Student: Here is the target, a carboxymuconolactone decarboxylase-like protein from Desulfovibrionaceae: MDTQRYTRGLSKLREVDGRAGEEVMAALEPVCPDLARYVVEFGFGDIYSRPGLSLREREIATVAALSALGYALPQLKVHVRAALNVGITPAEIMEVIIQMAAYAGFPATINAALAAGEVLADAGLLPTGEEEKPA

The starting antibody Fv is: VH: QVQLQESGPGLVKPSETLSLTCTVSGGSFSGYAWSWIRQPPGKGLEWIGYIFDGEIRRYNPSLKSRVTISVDTSKKQFSLKLSSVTAADTAVYYCARSPLFGFGGEGEIWGQGTMVTVSS VL: QSALTQPASVSGSPGQSITISCTGTSSDVGDLKYLSWYQQHPGKAPKFMIYDVDERASGVSNRFSGSKSGNTASLTISGLQAEDEADYYCSSRNRKGRIAFGGGTKLTVL

In silico complex, binder last:
């Protein structure tokens, strides 16, 4: 184990994915500890730690990729939460997903939008905008 | 290190508008709920409302007809206006920053509070 | 009254463990998924202690732990110390994004 890559990766995972990311790693550890280590070291320690894009830009790209794949909805939900954490708004998340209709088609895009919607609803962010005030 | 500080008049006359500002030092405004909470003397905490990412506003139903929360990111401030105040609005007012998912980095951060008295 | 119900007071002796309950009494409270605990000493702002039911805030002693069963959340303080004497509040954010605080519990250390 490369302690430096792992330590950097775990710190980055916590910064981006938070508790949801830690829960995925904990669930993966007894099943496939090498895969959990690869996600931390390579995914976060190496890739997400590169200086060329901000975390905001990386999460936009990740949400787009997971939406377009169509089969990675659990990981899409983790990254919708991460996107909110790094300052991407609910409106921006839906714009990213809508754009995937042009590349992945409506079925994948509808499934992605509904999965993101579950995260937003769970967080109390639906409906978006301001609650109506009494007159 | 992020710090929050409430400011505004300590005395407000009945029927007028209570106006407070929370000044934020450090950190980003994005990704957090920016909240107002109050505590009448000798009583418990009462949530007033928050603004998330400058767009999503949520209010305590019992206060929402009188509450306006706004943000000015260029001044690193967010504000509370509470209209038509009465003696029942006398309280210590706190501002706070909260992550919606409570993870990684800094948690919830509160200001020190400012006492506002409503009296003629 | 409050959508979250806490006992008005609890007491314990130094070294004991005590538990403070927080029970959701209204559909507006939700499922307590986003429940937090705060400690408040007289004249001071509340201190953020526990979030997401059972996660300790940074710098909080492992003597403080949170749990949930059904619509009741619990704060457990083990190894009671005199400095733990304070008011304790729970709060929850529901699925409409609204926050409620419990009425508070005064902990006395005998």
């Amino acid at each position: 184990m490369d302690t430096q890559r792992y330590t950097r990766g775990l710190s980055k995972l916590r910064e981006v994915d938070g508790r949801a990311g830690e829960e995925v790693m904990a669930a993966l550890e007894p099943v496939c500890p090498d895969l959990a280590r690869y996600v931390v070291e390579f995914g976060f320690g190496d890739i997400y730690s590169r200086p060329g894009l901000s975390l905001r830009e990386r999460e936009i790209a990740t949400v787009a990729a997971l939406s377009a794949l169509g089969y990675a909805l659990p990981q899409l939900k983790v990254h919708v939460r991460a996107a909110l954490n790094v300052g991407i708004t609910p409106a921006e998340i839906m714009e990213v997903i809508i754009q995937m209709a042009a590349y992945a088609g409506f079925p994948a895009t509808i499934n992605a939008a509904l999965a993101a919607g579950e995260v937003l609803a769970d967080a109390g962010l639906l409906p978006t905008g301001e609650e109506e005030k009494p007159a | 290190q992020v710090q929050l500080q409430e400011s505004g008049p300590g005395l407000v006359k009945p029927s007028e508008t209570l106006s407070l500002t929370c000044t934020v030092s450090g950190g980003s405004f994005s990704g957090y709920a920016w909240s107002w909470i109050r505590q009448p003397p000798g009583k418990g905490l009462e949530w007033i409302g928050y603004i998330f990412d400058g767009e999503i506003r949520r209010y305590n139903p019992s206060l929402k007809s009188r509450v306006t929360i706004s943000v000015d990111t260029s001044k690193k401030q967010f504000s509370l206006k509470l209209s038509s105040v009465t003696a029942a609005d006398t309280a210590v007012y706190y501002c706070a920053r909260s992550p919606l998912f409570g993870f990684g980095g800094e948690g919830e951060i509160w200001g020190q509070g400012t006492m506002v008295t409503v009296s003629s | 009254q409050s959508a979250l119900t806490q006992p008005a007071s609890v007491s314990g002796s130094p070294g004991q463990s005590i538990t403070i309950s927080c029970t959701g009494t209204s559909s507006d409270v939700g499922d307590l998924k986003y429940l937090s605990w705060y400690q408040q000493h007289p004249g001071k702002a509340p201190k953020f202690m526990i979030y997401d039911v059972d996660e300790r805030a940074s710098g909080v002693s492992n003597r403080f732990s949170g749990s949930k069963s059904g619509n009741t959340a619990s704060l457990t303080i083990s190894g009671l110390q005199a400095e733990d004497e304070a008011d304790y509040y729970c709060s929850s954010r529901n699925r409409k994004g609204r926050i409620a605080f419990g009425g508070g519990t005064k902990l006395t250390v005998l």

How does it sit?

Tutor: Every structure and outcome here is predicted; none is measured. Numbering runs sequentially along each chain. Heavy-chain CDR-H2 lies along the target's 124–131 loop, while CDR-H3 touches target R81, L84 and N85. The light chain forms salt bridges with target R19, D122 and E131.

Student: Is the heavy-chain I56V mutant a poorer binder than the starting design?

Tutor: No, it is predicted to bind better, and becomes the incumbent. This CDR-H2 residue keeps target L125 but gives up P90. Neighbouring heavy-chain E55 gains hydrogen bonds to the target backbone at A91 and G129, so the smaller valine may let the loop settle closer.

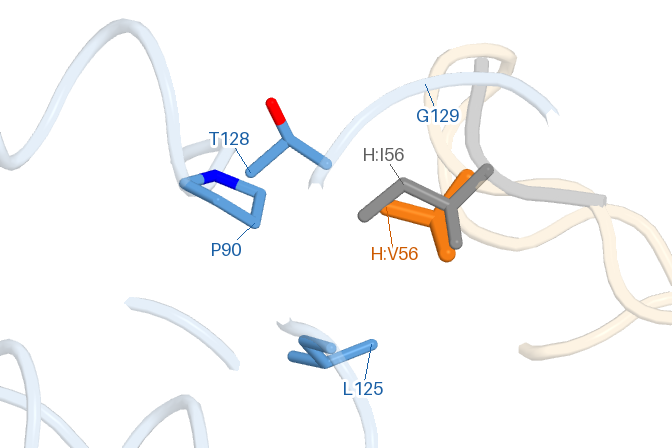
Heavy-chain I56V near target P90 and L125, with the old side chain gray, the new one orange and target residues blue. Dashes in these pictures mark polar contacts in a single prediction; some don't hold up in repeat predictions, and the text doesn't count them.

Student: How should heavy-chain F103I rank against the incumbent?

Tutor: About level in predicted binding, so the incumbent stays. In CDR-H3, phenylalanine touches target D17, G18 and N85; isoleucine keeps only N85. The ring seems dispensable.

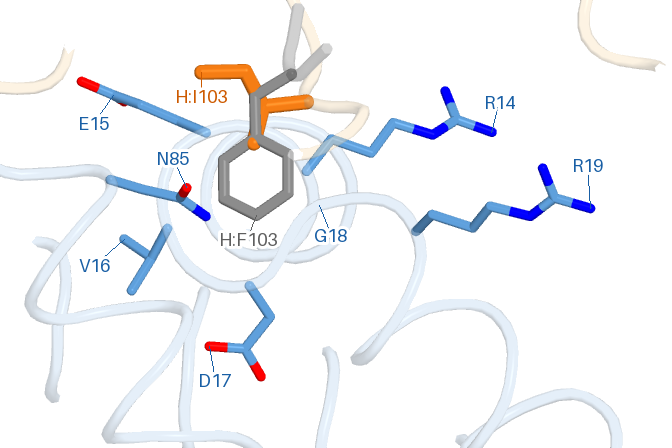
Heavy-chain F103I beside target D17, G18 and N85.

Student: Following light-chain R98G, how does binding compare?

Tutor: It is predicted to be worse, and we keep arginine. Glycine removes the CDR-L3 salt bridge to target E131, and heavy-chain E55 loses contact with target T89 and G129. The charge pair probably helps secure the target loop.

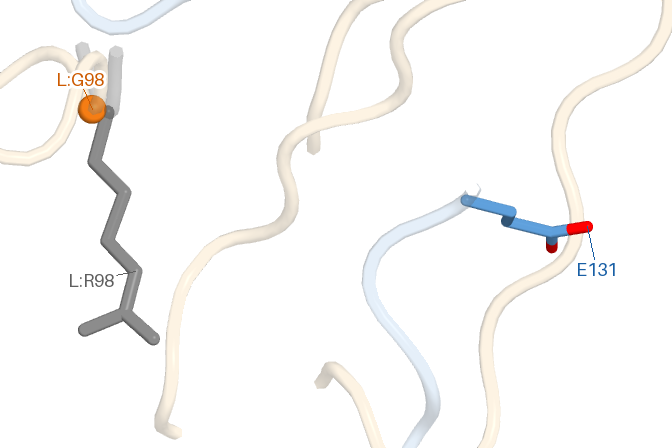
Light-chain R98G beside target E131.

Student: Do heavy-chain R58E and F101Y with light-chain Y34L and R95L leave affinity intact?

Tutor: No, predicted affinity drops sharply, and no reliable pose emerges. In the incumbent, heavy-chain R58 hydrogen-bonds to the target loop's backbone, heavy-chain F101 rests against target R81, L84 and A123, and both light-chain residues engage target D122. Any of these substitutions could contribute.

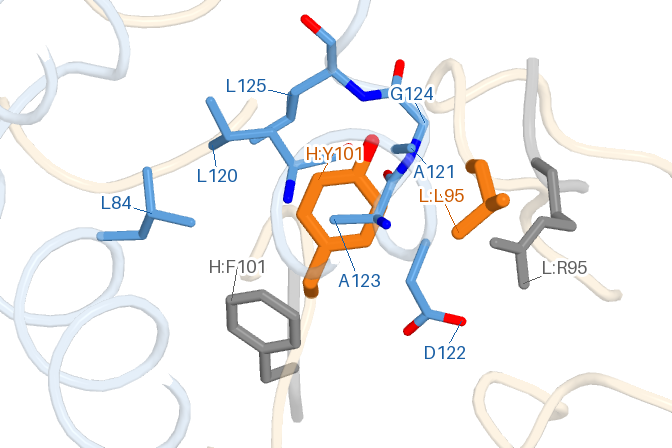
Heavy-chain F101Y and light-chain R95L near target L84 and D122, with the mutant laid onto the earlier design's pose.

Student: Weaker or stronger with heavy-chain R58T alone?

Tutor: Far weaker in the prediction, again without a dependable pose. This CDR-H2 arginine reaches the target backbone at G124, P127 and G129. Its long side chain can donate hydrogen bonds to several carbonyls at once, which threonine is probably too short to do.

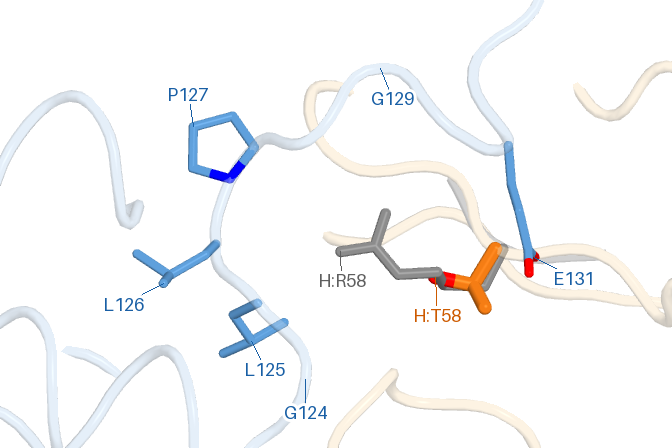
Heavy-chain R58T beside target G124, P127 and G129.

Student: Is a mutant with heavy-chain D53Q, R57I and F103I plus light-chain E55R a poorer binder?

Tutor: No, it is modelled as better, and all four carry forward. Heavy-chain Q53 keeps target T89, adds G87 and hydrogen-bonds to the I88 backbone. Heavy-chain I57 and I103 only graze the target, with position 57 losing its backbone bond to target G129. In CDR-L2, light-chain R55 trades a salt bridge with target R19 for one with E22, though R19's like charge remains nearby. Glutamine's reach may help, but the credit is shared.

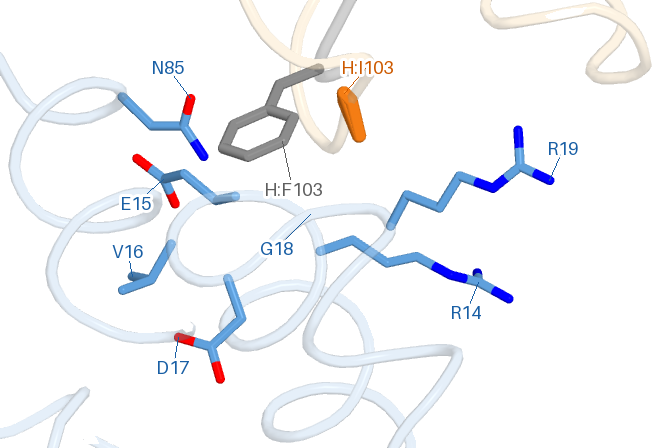
Heavy-chain F103I near target R14 and G18.

Student: Where does heavy-chain E55Q with light-chain G97T rank?

Tutor: Far below the incumbent in predicted binding. Heavy-chain Q55 loses glutamate's hydrogen bond to target T89, though it bonds to the backbone at A91 and G129. In CDR-L3, light-chain T97 presses against target G124, which glycine only brushes. Lost charge or added bulk could be responsible.

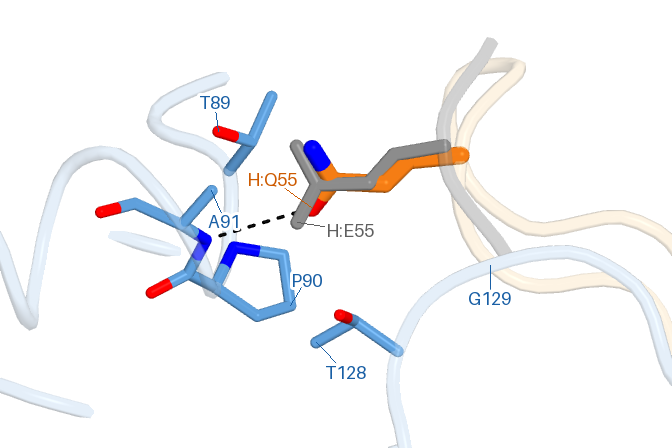
Heavy-chain E55Q beside target T89, A91 and G129.

Student: How does binding compare after heavy-chain S30G, F52Y, L100A and G102P?

Tutor: It is computed to improve, making this the incumbent. Heavy-chain Y52 keeps phenylalanine's contacts with target L84, P90 and L125. Heavy-chain G30 still skims target G87, A100 eases away from target L125, and P102 has no lasting contact. Heavy-chain Q53 gains a hydrogen bond to the target's L84 backbone, and heavy-chain F101 a backbone bond with target N85. Together the substitutions may reseat the loops.

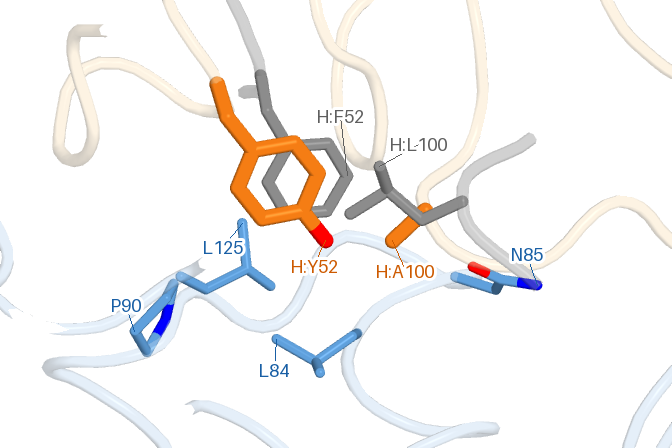
Heavy-chain F52Y and L100A near target L84, N85, P90 and L125.

Student: Does affinity survive heavy-chain E55Q, R58H and P99Y with light-chain Y34H?

Tutor: No, predicted affinity falls steeply and the pose becomes uncertain. Heavy-chain P99 only grazes target N85, but the other original residues hydrogen-bond to the target: heavy-chain E55 to T89, heavy-chain R58 to the loop backbone, and light-chain Y34 to D122. Given R58T, losing arginine is a likely contributor.

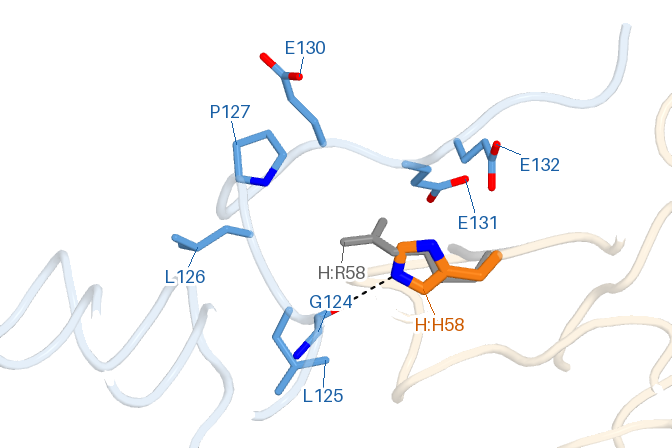
Heavy-chain R58H beside target G124, L126 and P127.

Student: Weaker or stronger with heavy-chain Q53H and light-chain R98H?

Tutor: Much weaker, the prediction says. Heavy-chain H53 still touches target G87 and T89 but loses the hydrogen bonds to the L84 and I88 backbone. Light-chain H98 meets target E131 with a hydrogen bond in place of a salt bridge. Histidine, rigid and mostly neutral, may be a poor stand-in at either site.

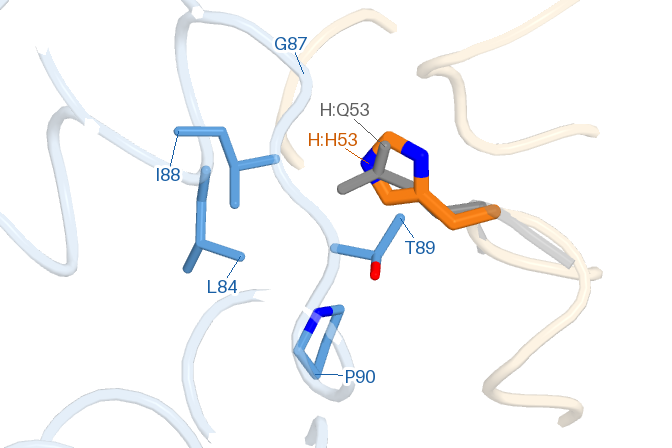
Heavy-chain Q53H near target L84, G87, I88 and T89.

Student: Do heavy-chain P99Q and G104S make a poorer binder?

Tutor: No, a better one by prediction, and both join the incumbent. Heavy-chain position 99 brushes target N85 before and after, position 104 has no stable contact, and heavy-chain F101 loses its packing against target N85. The contacts do not explain this gain.

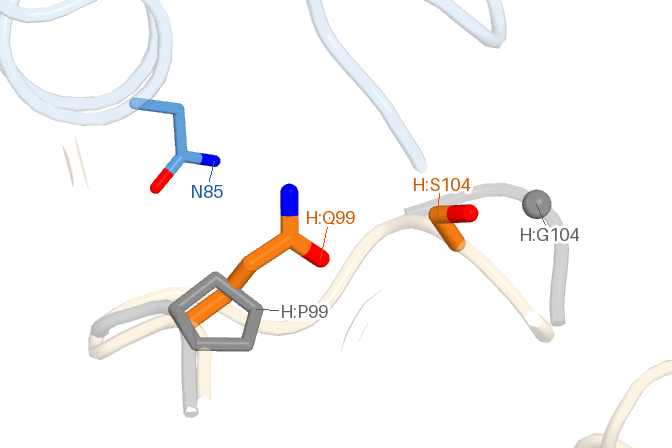
Heavy-chain P99Q and G104S with target N85.

Student: How should heavy-chain Y50K and R58N with light-chain D52S and G97K rank?

Tutor: Far below the incumbent in modelled binding, with no trustworthy pose. Lysines replace residues that skim target G124, and serine replaces an aspartate touching target R19. Heavy-chain N58 probably cannot match arginine's reach to the target backbone, though the other substitutions may also matter.

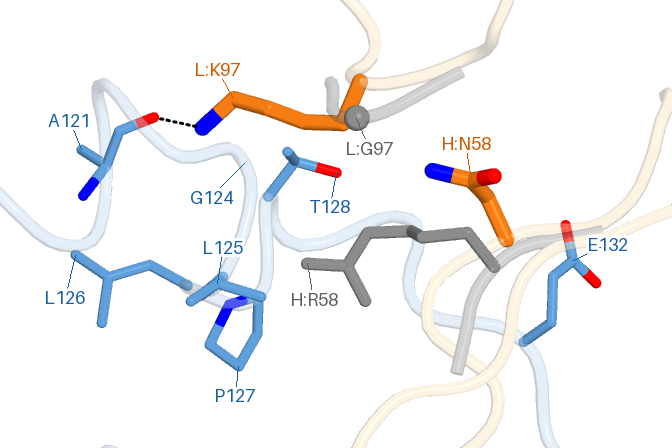
Heavy-chain R58N and light-chain G97K near target G124, L126 and P127.

Student: What happens to binding following heavy-chain G30S, G31S and I57R with light-chain R93D?

Tutor: It is expected to be much worse. In CDR-H1, heavy-chain S30 loses touch with target G87 while S31 bonds to that residue's backbone, and heavy-chain Q53 loses its hydrogen bonds nearby. Heavy-chain R57 keeps target E130 but drops the G129 backbone bond that isoleucine has by now regained. Light-chain D93 loses arginine's bond to the target's A123 backbone and may be repelled by the acidic surroundings. No single cause is isolated.

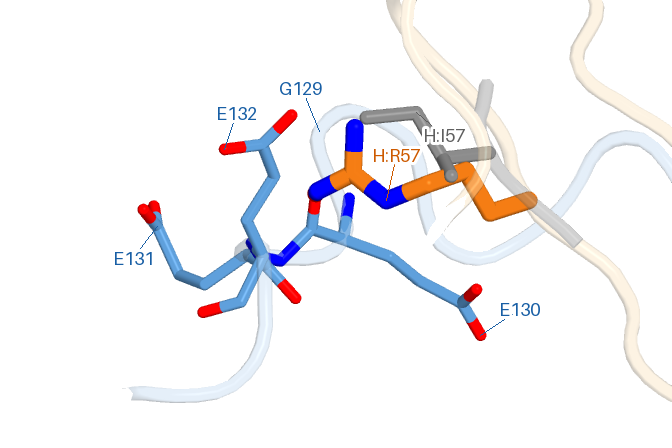
Heavy-chain I57R beside target G129 and E130.

Student: Do light-chain R55E and G97T leave affinity intact?

Tutor: No, computed affinity drops greatly. Light-chain E55 regains target R19 as a salt-bridge partner but loses E22. Light-chain T97 makes no steady contact, and heavy-chain R58 loses its bond to target G124. Both mutants carrying G97T fare badly, casting suspicion on threonine, but it is never tested alone.

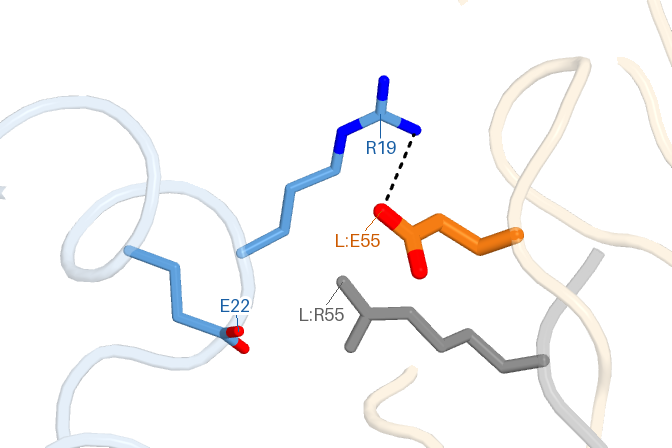
Light-chain R55E beside target R19 and E22.

Student: Which design is best overall?

Tutor: The incumbent, predicted to bind far better than the start, with a confidently modelled interface. It carries heavy-chain S30G, F52Y, D53Q, I56V, R57I, P99Q, L100A, G102P, F103I and G104S, plus light-chain E55R: VH: QVQLQESGPGLVKPSETLSLTCTVSGGSFGGYAWSWIRQPPGKGLEWIGYIYQGEVIRYNPSLKSRVTISVDTSKKQFSLKLSSVTAADTAVYYCARSQAFPISGEGEIWGQGTMVTVSS VL: QSALTQPASVSGSPGQSITISCTGTSSDVGDLKYLSWYQQHPGKAPKFMIYDVDRRASGVSNRFSGSKSGNTASLTISGLQAEDEADYYCSSRNRKGRIAFGGGTKLTVL

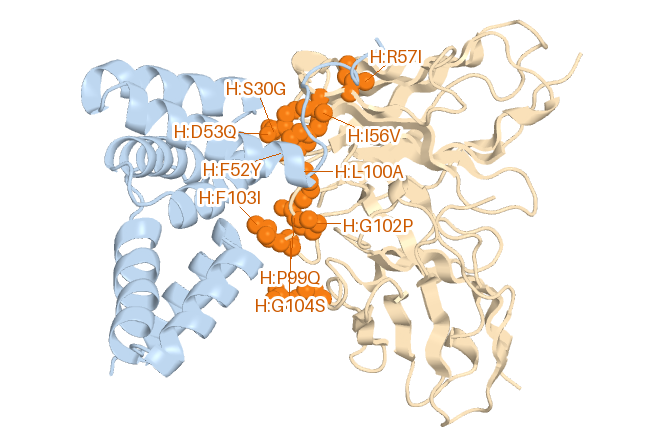
The final complex, with the target pale blue, the binder pale orange and side chains that differ from the start as orange spheres.

Student: What does this target want from a binder?

Tutor: The predictions most clearly favor heavy-chain R58 bonding to the target's 124–129 backbone, a compact valine at heavy-chain 56 against target L125, and light-chain R98 pairing with target E131. Heavy-chain 103 accepts phenylalanine or isoleucine.

With less direct evidence, they favor aromatics at heavy-chain 52 and 101 over the target's P90, L125 and L84, and hydrogen bonds from heavy-chain Q53 and E55 around target I88 and T89. They also favor light-chain R55 near target E22 and light-chain R93 at the target's A123 backbone. Avoid shortening heavy-chain R58 or removing the charge at light-chain 98, and be wary of adding bulk at light-chain G97.